Side-chain substitutions in a minibinder against TerB

The target is the tellurite resistance protein TerB from Commensalibacter.

Target sequence: MGFFDDFKNRLSGLTEEFKKFKNKDILNSVMAACAYIAAADGHIDPEEKRKMIGLVKNSPLISVYGADNAIKVFTEHADRFDFDFEIGKTEALRIISKHRGNSEIARLIIRAAIMIGNSDGNFDNNEKTAVRTIINELGENPSDFDL

Starting minibinder sequence: QDLIFLIVMAIILAVNMAQDEGSPSFSKEDAKEVAKVIVEVIDENKEDPKEVKAAIEDLKKNIEKSGGYSEDAKKFLKQLVKELKKELDKLEKQ

A model of the two together, with the target as the first chain:
């Protein structure tokens, strides 16, 4: 099967998931991942929260949904991390794990979170570890993403 | 707005395939055919080609700056965006 035929098959699957869950479920997962990355060192301080809000606001993937809506969803997740890191982590991973076993959606979520969170090139080891945890929770292979 | 997200996700899917060693090799003709299919979705849903072109260009810039994409994937993206713009220009002139 050639590249284009494979793309058509995968696009059909992506379209079906999009119809089934709408883009809000995917947006929720990407924002949960961003919040977890922002809290990578075990807490989320106001500067890291504000930095991630800026990255989300300026991302073309997210900004087309309405930056205000994406920031609202991110803030809900970030506030859970701020209240209690383990509660925030558990809820974020619960939301993200809904896509476990759907590799096309899972990989898109992972790529989106990396693209947003590392858009300024400043991923540190804690943030890379957070991304690896997200990748593992989705049932994907961290080596596929060059962390 | 929901359709632009689907279009952006379709582009990311194609770029992930171009990078994935488990996927078939790609050609410039593949980028052309992928672009045609994506633009058919845009046309069927009557999206504004100018809004779509802006979103595509912003996505291209973000992927090019991002770590974690191979040179092959970035090469495919450049060709795909070129073909997408050609097809969108045709829609704009209709």
């Amino acid at each position: 099967m050639g590249f284009f035929d494979d793309f058509k098959n995968r696009l059909s699957g992506l379209t079906e998931e999009f119809k089934k869950f709408k883009n809000k479920d995917i947006l929720n997962s990407v924002m949960a991942a961003c919040a977890y990355i922002a809290a990578a060192d075990g807490h989320i301080d106001p500067e890291e929260k504000r930095k991630m809000i800026g990255l989300v606001k300026n991302s073309p993937l997210i900004s087309v949904y309405g930056a205000d809506n994406a920031i609202k969803v991110f803030t809900e997740h970030a506030d859970r991390f701020d209240f209690d890191f383990e509660i925030g982590k558990t809820e974020a991973l619960r939301i993200i794990s809904k896509h476990r076993g759907n590799s096309e959606i899972a990989r898109l979520i992972i790529r989106a979170a990396i693209m947003i969170g590392n858009s300024d090139g400043n991923f540190d080891n804690n943030e890379k570890t957070a991304v690896r945890t997200i990748i593992n929770e989705l049932g994907e292979n961290p080596s596929d993403f060059d962390l | 707005q929901d359709l632009i997200f689907l279009i952006v996700m379709a582009i990311i899917l194609a770029v992930n395939m171009a990078q994935d060693e488990g996927s078939p090799s790609f050609s410039k003709e593949d980028a052309k055919e992928v672009a045609k299919v994506i633009v058919e979705v845009i046309d069927e849903n009557k999206e504004d080609p100018k809004e779509v072109k802006a979103a595509i260009e912003d996505l291209k810039k973000n992927i090019e700056k991002s770590g974690g994409y191979s040179e092959d994937a970035k090469k495919f993206l450049k060709q795909l965006v070129k073909e997408l713009k050609k097809e969108l220009d045709k829609l704009e002139k209709q």

All structures and substitution effects described here come from computation, and none has been measured in the laboratory.

The first step changes two binder residues, aspartate 2 in helix 1 and aspartate 58 in helix 3, to glutamate. Neither has contacts that can be assigned, because the starting design cannot be placed reliably on TerB. Predicted binding is essentially unchanged. The longer side chains keep their charge and the placement stays uncertain, so the starting design remains the current lead.

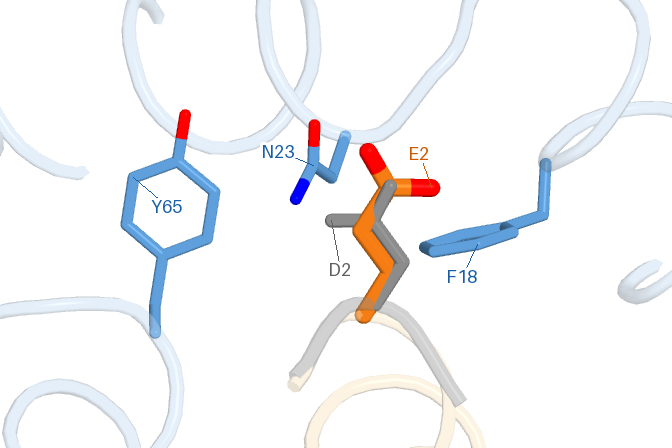
Aspartate 2 to glutamate near target Phe18, Asn23 and Tyr65, with the old side chain gray, the new one orange and target residues blue. Dashes in these pictures mark polar contacts in a single prediction; the text counts only contacts that most of the models share.

The next step takes asparagine 62 to glutamine in helix 3, again with no known partner. The effect is computed to be about neutral. Lengthening the amide yields no defined complex, and the substitution is dropped.

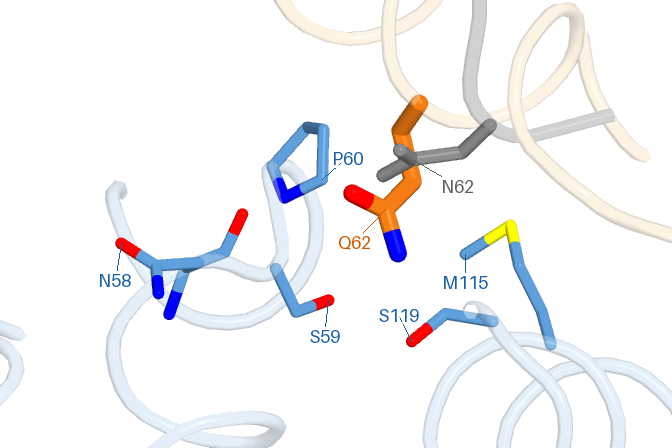
Asparagine 62 to glutamine, with target Asn58, Pro60 and Met115.

In helix 2, a change of isoleucine 38 to tryptophan enlarges a hydrophobic residue whose contacts are likewise unresolved. Predicted binding is weaker, and isoleucine stays. The indole may be too bulky, but there is no dependable structure against which to check this.

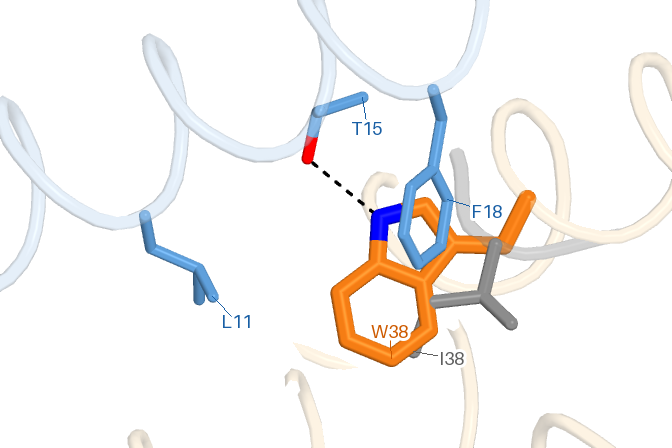
Isoleucine 38 to tryptophan, with the old binder overlaid on the new pose beside target Leu11, Thr15 and Phe18.

Proline 24 to aspartate puts a charge at a loop position with no established contact. It makes little difference to predicted binding. The binder's orientation is still in doubt, and the current lead stands.

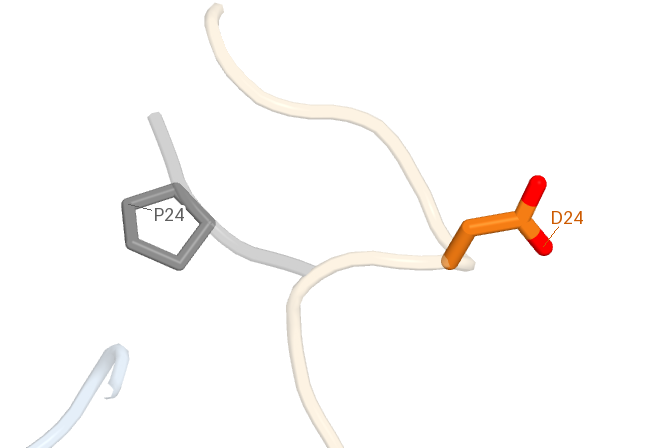
Proline 24 to aspartate in overlay, with no target residue near enough to draw.

The following step pairs leucine 6 to methionine in helix 1 with proline 24 to isoleucine, neither site having a defined partner. Together they are computed to be unfavorable, and both are discarded. With the complex still unresolved, the loss cannot be traced to either one.

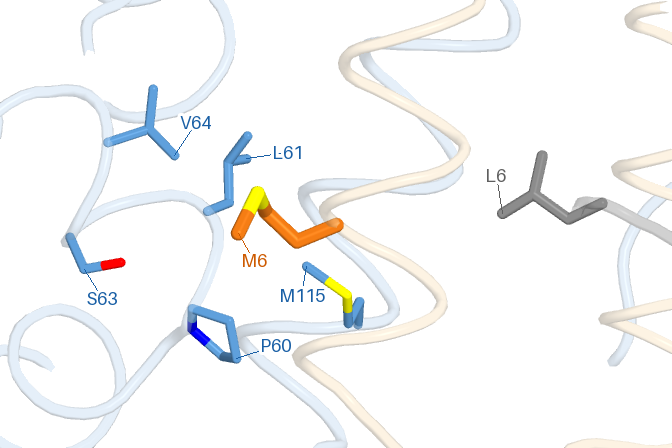
Leucine 6 to methionine in overlay, with target Pro60, Leu61 and Val64.

Asparagine 16 to aspartate replaces a helix 1 amide of unknown contacts with an acid of similar shape. Predicted binding is stronger, and this design becomes the current lead. The binder now has a defined position, with its Asp16 forming salt bridges to target Arg107 and Arg111. Since size hardly changes, the negative charge is the likely cause.

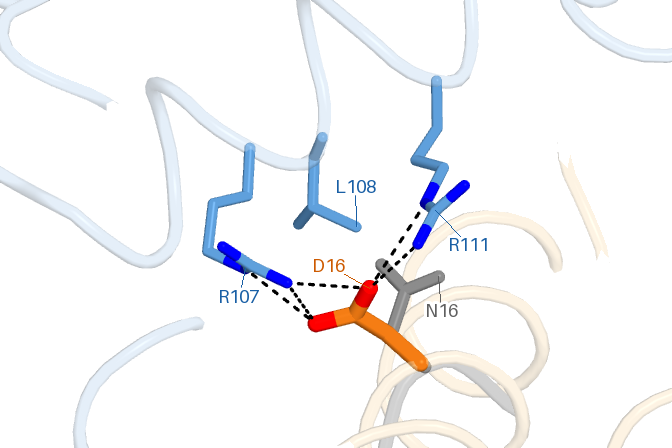
Asparagine 16 to aspartate, with target Arg107, Leu108 and Arg111.

Next comes glycine 68 to tyrosine, in a loop where the glycine backbone makes a hydrogen bond to target Arg111. The substitution is computed to be highly favorable and is carried forward with Asp16. The new ring rests against target Ile114, and binder Asp20 gains a salt bridge to Arg111. Binder Ile12 and Tyr69 leave that arginine, and Asp16 loses its bridge to target Arg107. Covering a hydrophobic surface that glycine cannot reach, together with the new charge pair, probably outweighs those losses.

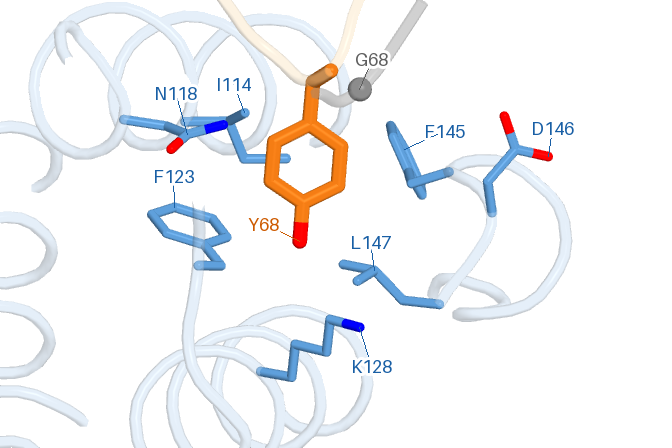
Glycine 68 to tyrosine, with target Ile114, Asn118 and Phe123.

Two helix 1 substitutions follow together, isoleucine 12 to proline and aspartate 20 to lysine. The isoleucine lies against target Leu108, and the aspartate pairs with target Arg107 and Arg111. Predicted binding is much weaker, so neither is kept. Pro12 has no consistent partner, and Lys20 brings a positive charge close to target Arg107. Both distortion of the helix by proline and charge repulsion are plausible, and this step cannot separate them.

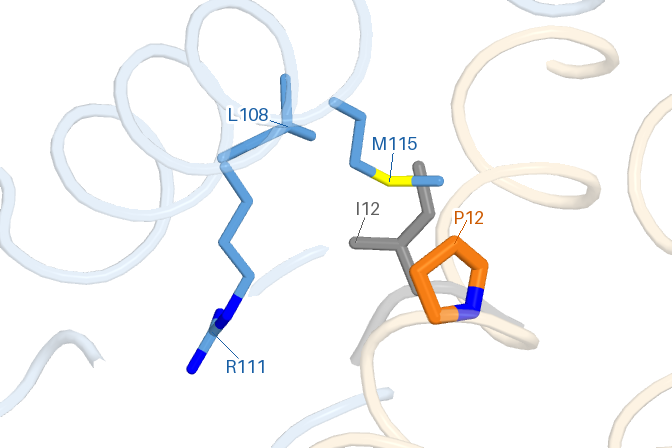
Isoleucine 12 to proline, with target Leu108, Arg111 and Met115.

Tyrosine 68 to arginine exchanges the ring on target Ile114 for a flexible, charged side chain. This is computed to be strongly unfavorable, and tyrosine is retained. Arg68 makes a hydrogen bond to the backbone of target Asn118, but binder Asp16 and Asp20 both lose hold of target Arg111. The new polar contact seems a poor replacement for hydrophobic packing and a salt bridge.

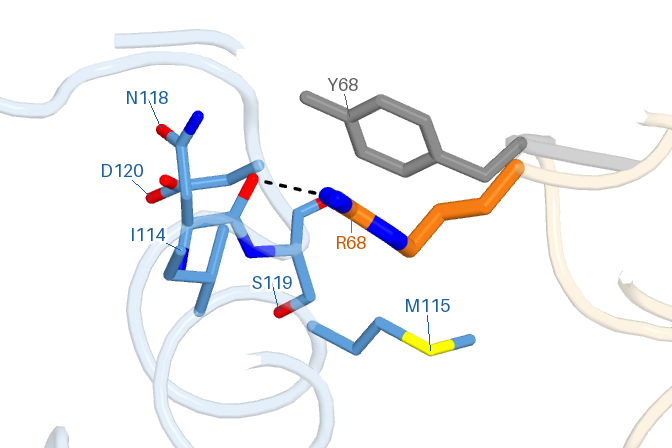
Tyrosine 68 to arginine in overlay, with target Ile114, Met115 and Asn118.

Back in helix 1, leucine 6 to phenylalanine is combined with methionine 9 to phenylalanine. The leucine touches target Leu14 and Phe18, and the methionine touches target Leu108. With the pair, predicted binding is stronger, and both enter the current lead. Binder Phe6 now covers target Leu11, Leu14, Thr15 and Phe18, while Phe9 sits among target Phe18, Ile26, Leu61, Tyr65 and Leu108. Elsewhere, binder Asp58 gains a hydrogen bond to target Ser63. The rings appear to fill a broad hydrophobic surface more completely, although the gain belongs to the two jointly.

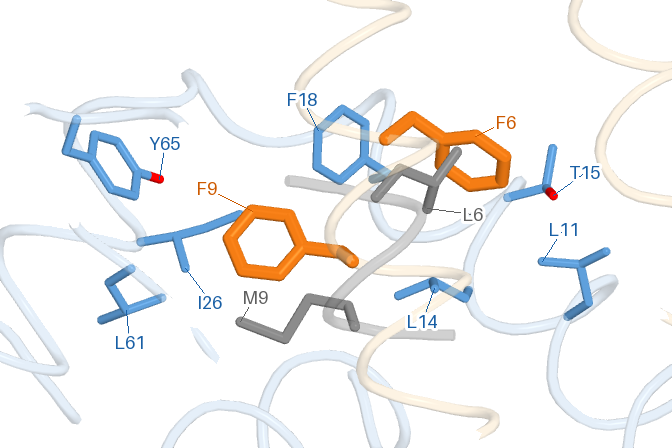
Leucine 6 and methionine 9 to phenylalanine, with target Leu11, Leu14, Phe18, Ile26, Leu61 and Tyr65.

Aspartate 20 to arginine, made alone, reverses the charge of a residue bridged to target Arg111. Predicted binding becomes far weaker, and the substitution is rejected. Arg20 reaches target Asp144 and hydrogen bonds to its backbone, but also lies near Arg111. Turning an attraction into a repulsion probably costs more than the added contact returns.

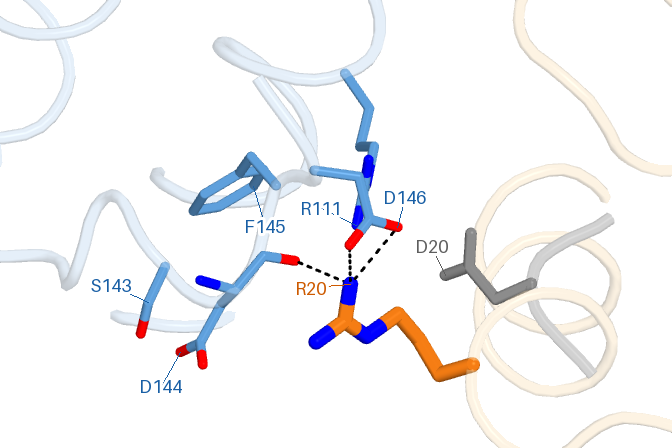
Aspartate 20 to arginine, with target Arg111, Asp144 and Asp146.

The next step combines aspartate 20 to arginine with glutamate 33 to asparagine in helix 2. In the current lead these residues contact target Arg111 and Phe4, respectively. The combination is computed to be unfavorable and is set aside. Asn33 still touches Phe4, and Arg20 again faces a like charge. The loss is smaller than with Arg20 alone, perhaps because binder Asp16 now forms a salt bridge to target Arg111.

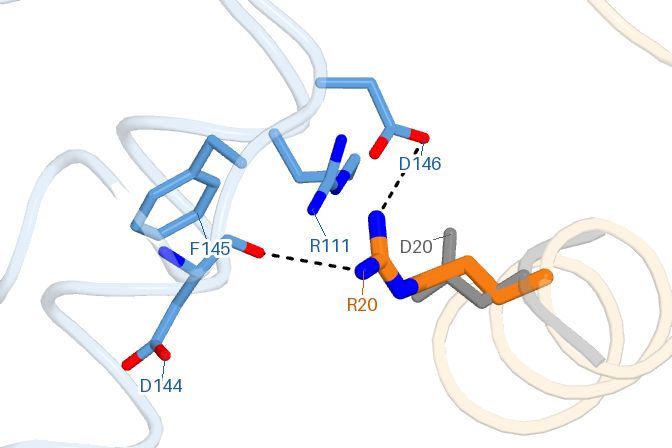
Aspartate 20 to arginine, with target Arg111, Asp144 and Phe145.

Tyrosine 69 to leucine alters a loop residue that leans on target Met115. Predicted binding is much weaker, so Tyr69 stays. Leucine makes no lasting contact with TerB, and the bridge from binder Asp20 to target Arg111 also disappears. The ring's reach may help hold this side of the interface in place, which hydrophobic character alone does not seem to do.

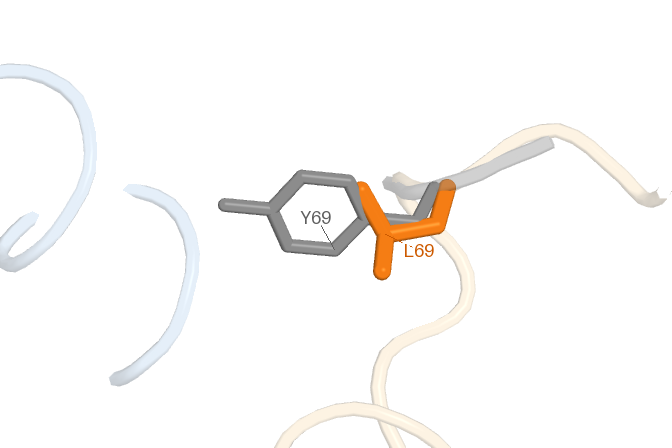
Tyrosine 69 to leucine in overlay, with no target residue near enough to draw.

In helix 3, leucine 59 to phenylalanine enlarges a residue that sits against target Pro60 and Ser63 and has a backbone hydrogen bond to the serine. The change is computed to be very unfavorable and is not adopted. Phe59 keeps only the contact with Pro60, and binder Phe5 and Phe9 alter their contacts in helix 1. A rigid ring may fit badly here and shift the binder as a whole.

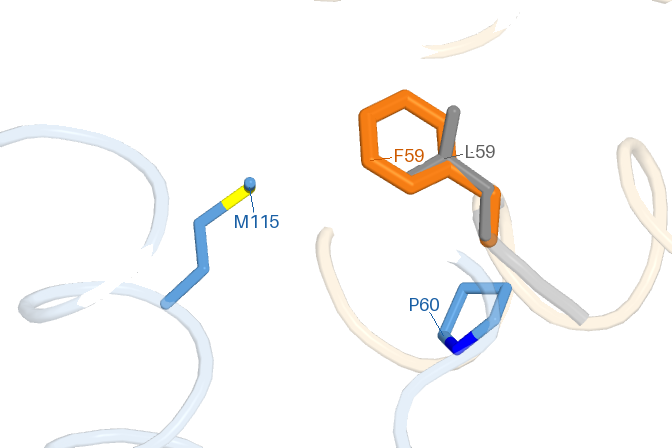
Leucine 59 to phenylalanine in overlay, with target Pro60 and Met115.

Phenylalanine 6 to valine shortens the side chain that spans target Leu11, Leu14, Thr15 and Phe18. The result is far weaker predicted binding, and Phe6 is kept. Valine reaches only Phe18. This single substitution supports the inference that position 6 needs enough bulk to extend along the target helix.

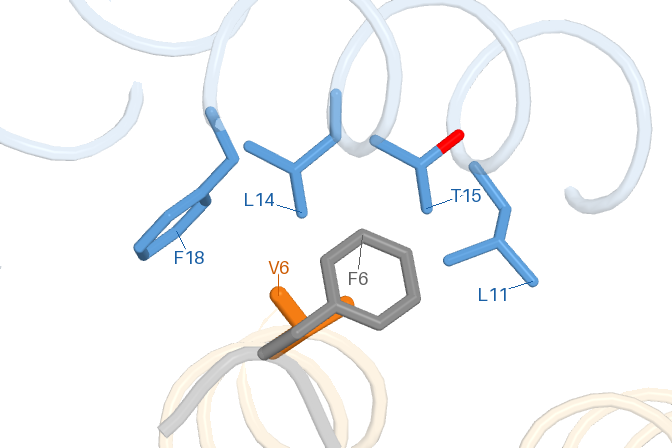
Phenylalanine 6 to valine, with target Leu11, Leu14, Thr15 and Phe18.

Another step joins aspartate 20 to arginine with phenylalanine 26 to valine. The aspartate pairs with target Arg111, and the phenylalanine, in a loop, touches target Phe3. This pair is computed to be strongly unfavorable, leaving the current lead in place. Val26 still meets Phe3, while Arg20 again lies near Arg111 and binder Phe9 loses target Phe18 and Tyr65. Binder Asp16 bridges to Arg111 here too, so that bridge is evidently no sure remedy. Because Arg20 alone causes a large loss, the part played by Val26 is unclear.

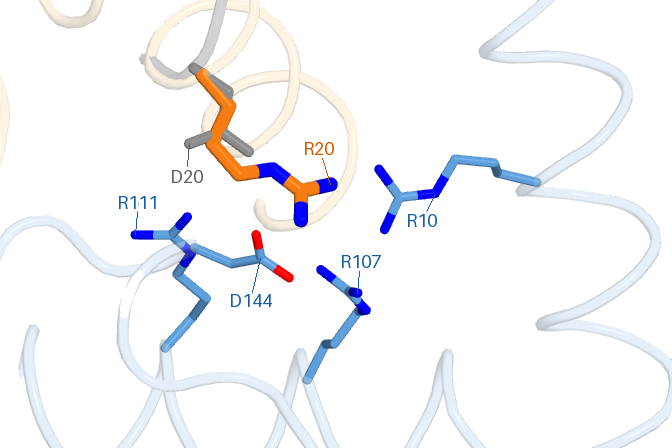
Aspartate 20 to arginine in overlay, with target Arg10, Arg107, Arg111 and Asp144.

At the binder's amino terminus, glutamine 1 to tryptophan replaces a residue that only grazes target Asn23. Predicted binding is weaker, and glutamine remains. The indole settles against target Thr15 and Lys19, but binder Phe9 loses target Ile26. Added contact at the edge may come at the expense of packing in the center.

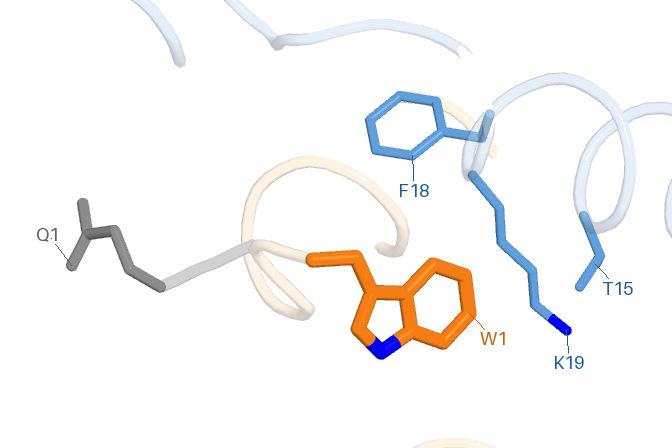
Glutamine 1 to tryptophan in overlay, with target Thr15, Phe18 and Lys19.

Lysine 65 to serine trims a helix 3 residue in marginal contact with target Asn58. It is computed to be unfavorable and is not retained. Ser65 just brushes target Ser119, while binder Asp58 and Leu59 lose their hydrogen bonds to target Ser63. The local contacts explain little, and the cause may be a shift in how the helix sits.

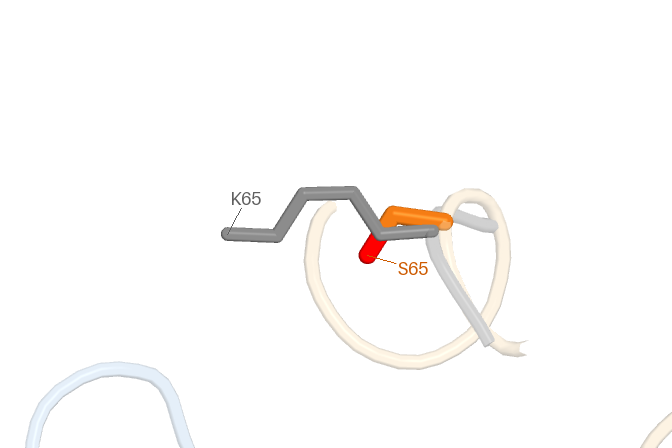
Lysine 65 to serine in overlay, with no target residue near enough to draw.

The best design overall carries leucine 6 to phenylalanine, methionine 9 to phenylalanine, asparagine 16 to aspartate and glycine 68 to tyrosine. Its predicted binding is far stronger than that of the starting design, and its interface is modelled with confidence.

Final sequence: QDLIFFIVFAIILAVDMAQDEGSPSFSKEDAKEVAKVIVEVIDENKEDPKEVKAAIEDLKKNIEKSGYYSEDAKKFLKQLVKELKKELDKLEKQ

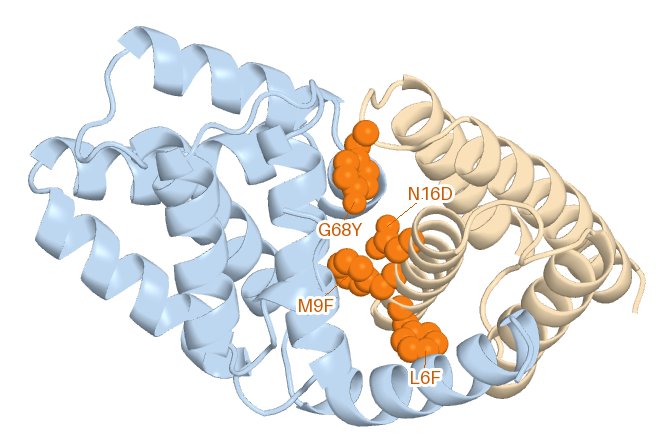
The whole final complex, with TerB pale blue, the binder pale orange and the side chains that differ from the start as orange spheres.

The predictions favor a binder that brings large hydrophobic side chains to the TerB surface formed by Leu11, Leu14, Phe18, Ile26, Leu61, Tyr65 and Leu108, as phenylalanines at binder positions 6 and 9 do. Beside target Arg111 they favor aspartates at positions 16 and 20, with Asp20 supplying the salt bridge in the final model. They also favor tyrosines at loop positions 68 and 69, near target Ile114 and Met115, and both rings finally rest on the methionine. Leucine suits position 59, where helix 3 meets target Pro60 and hydrogen bonds to Ser63. Binder Met17, Phe26, Val37 and Ile38 help cover target Phe3, Phe4 and Phe7, although these steps say less about what is best there.

The changes to avoid, by the same predictions, are a positive charge at position 20 or 68, a side chain as small as valine at 6, leucine in place of the ring at 69, and phenylalanine at 59. Tryptophan at 1 and serine at 65 are also disfavored, and proline within helix 1 is suspect. A new contact is expected to help only when it is worth more than the packing and charge pairs it disturbs.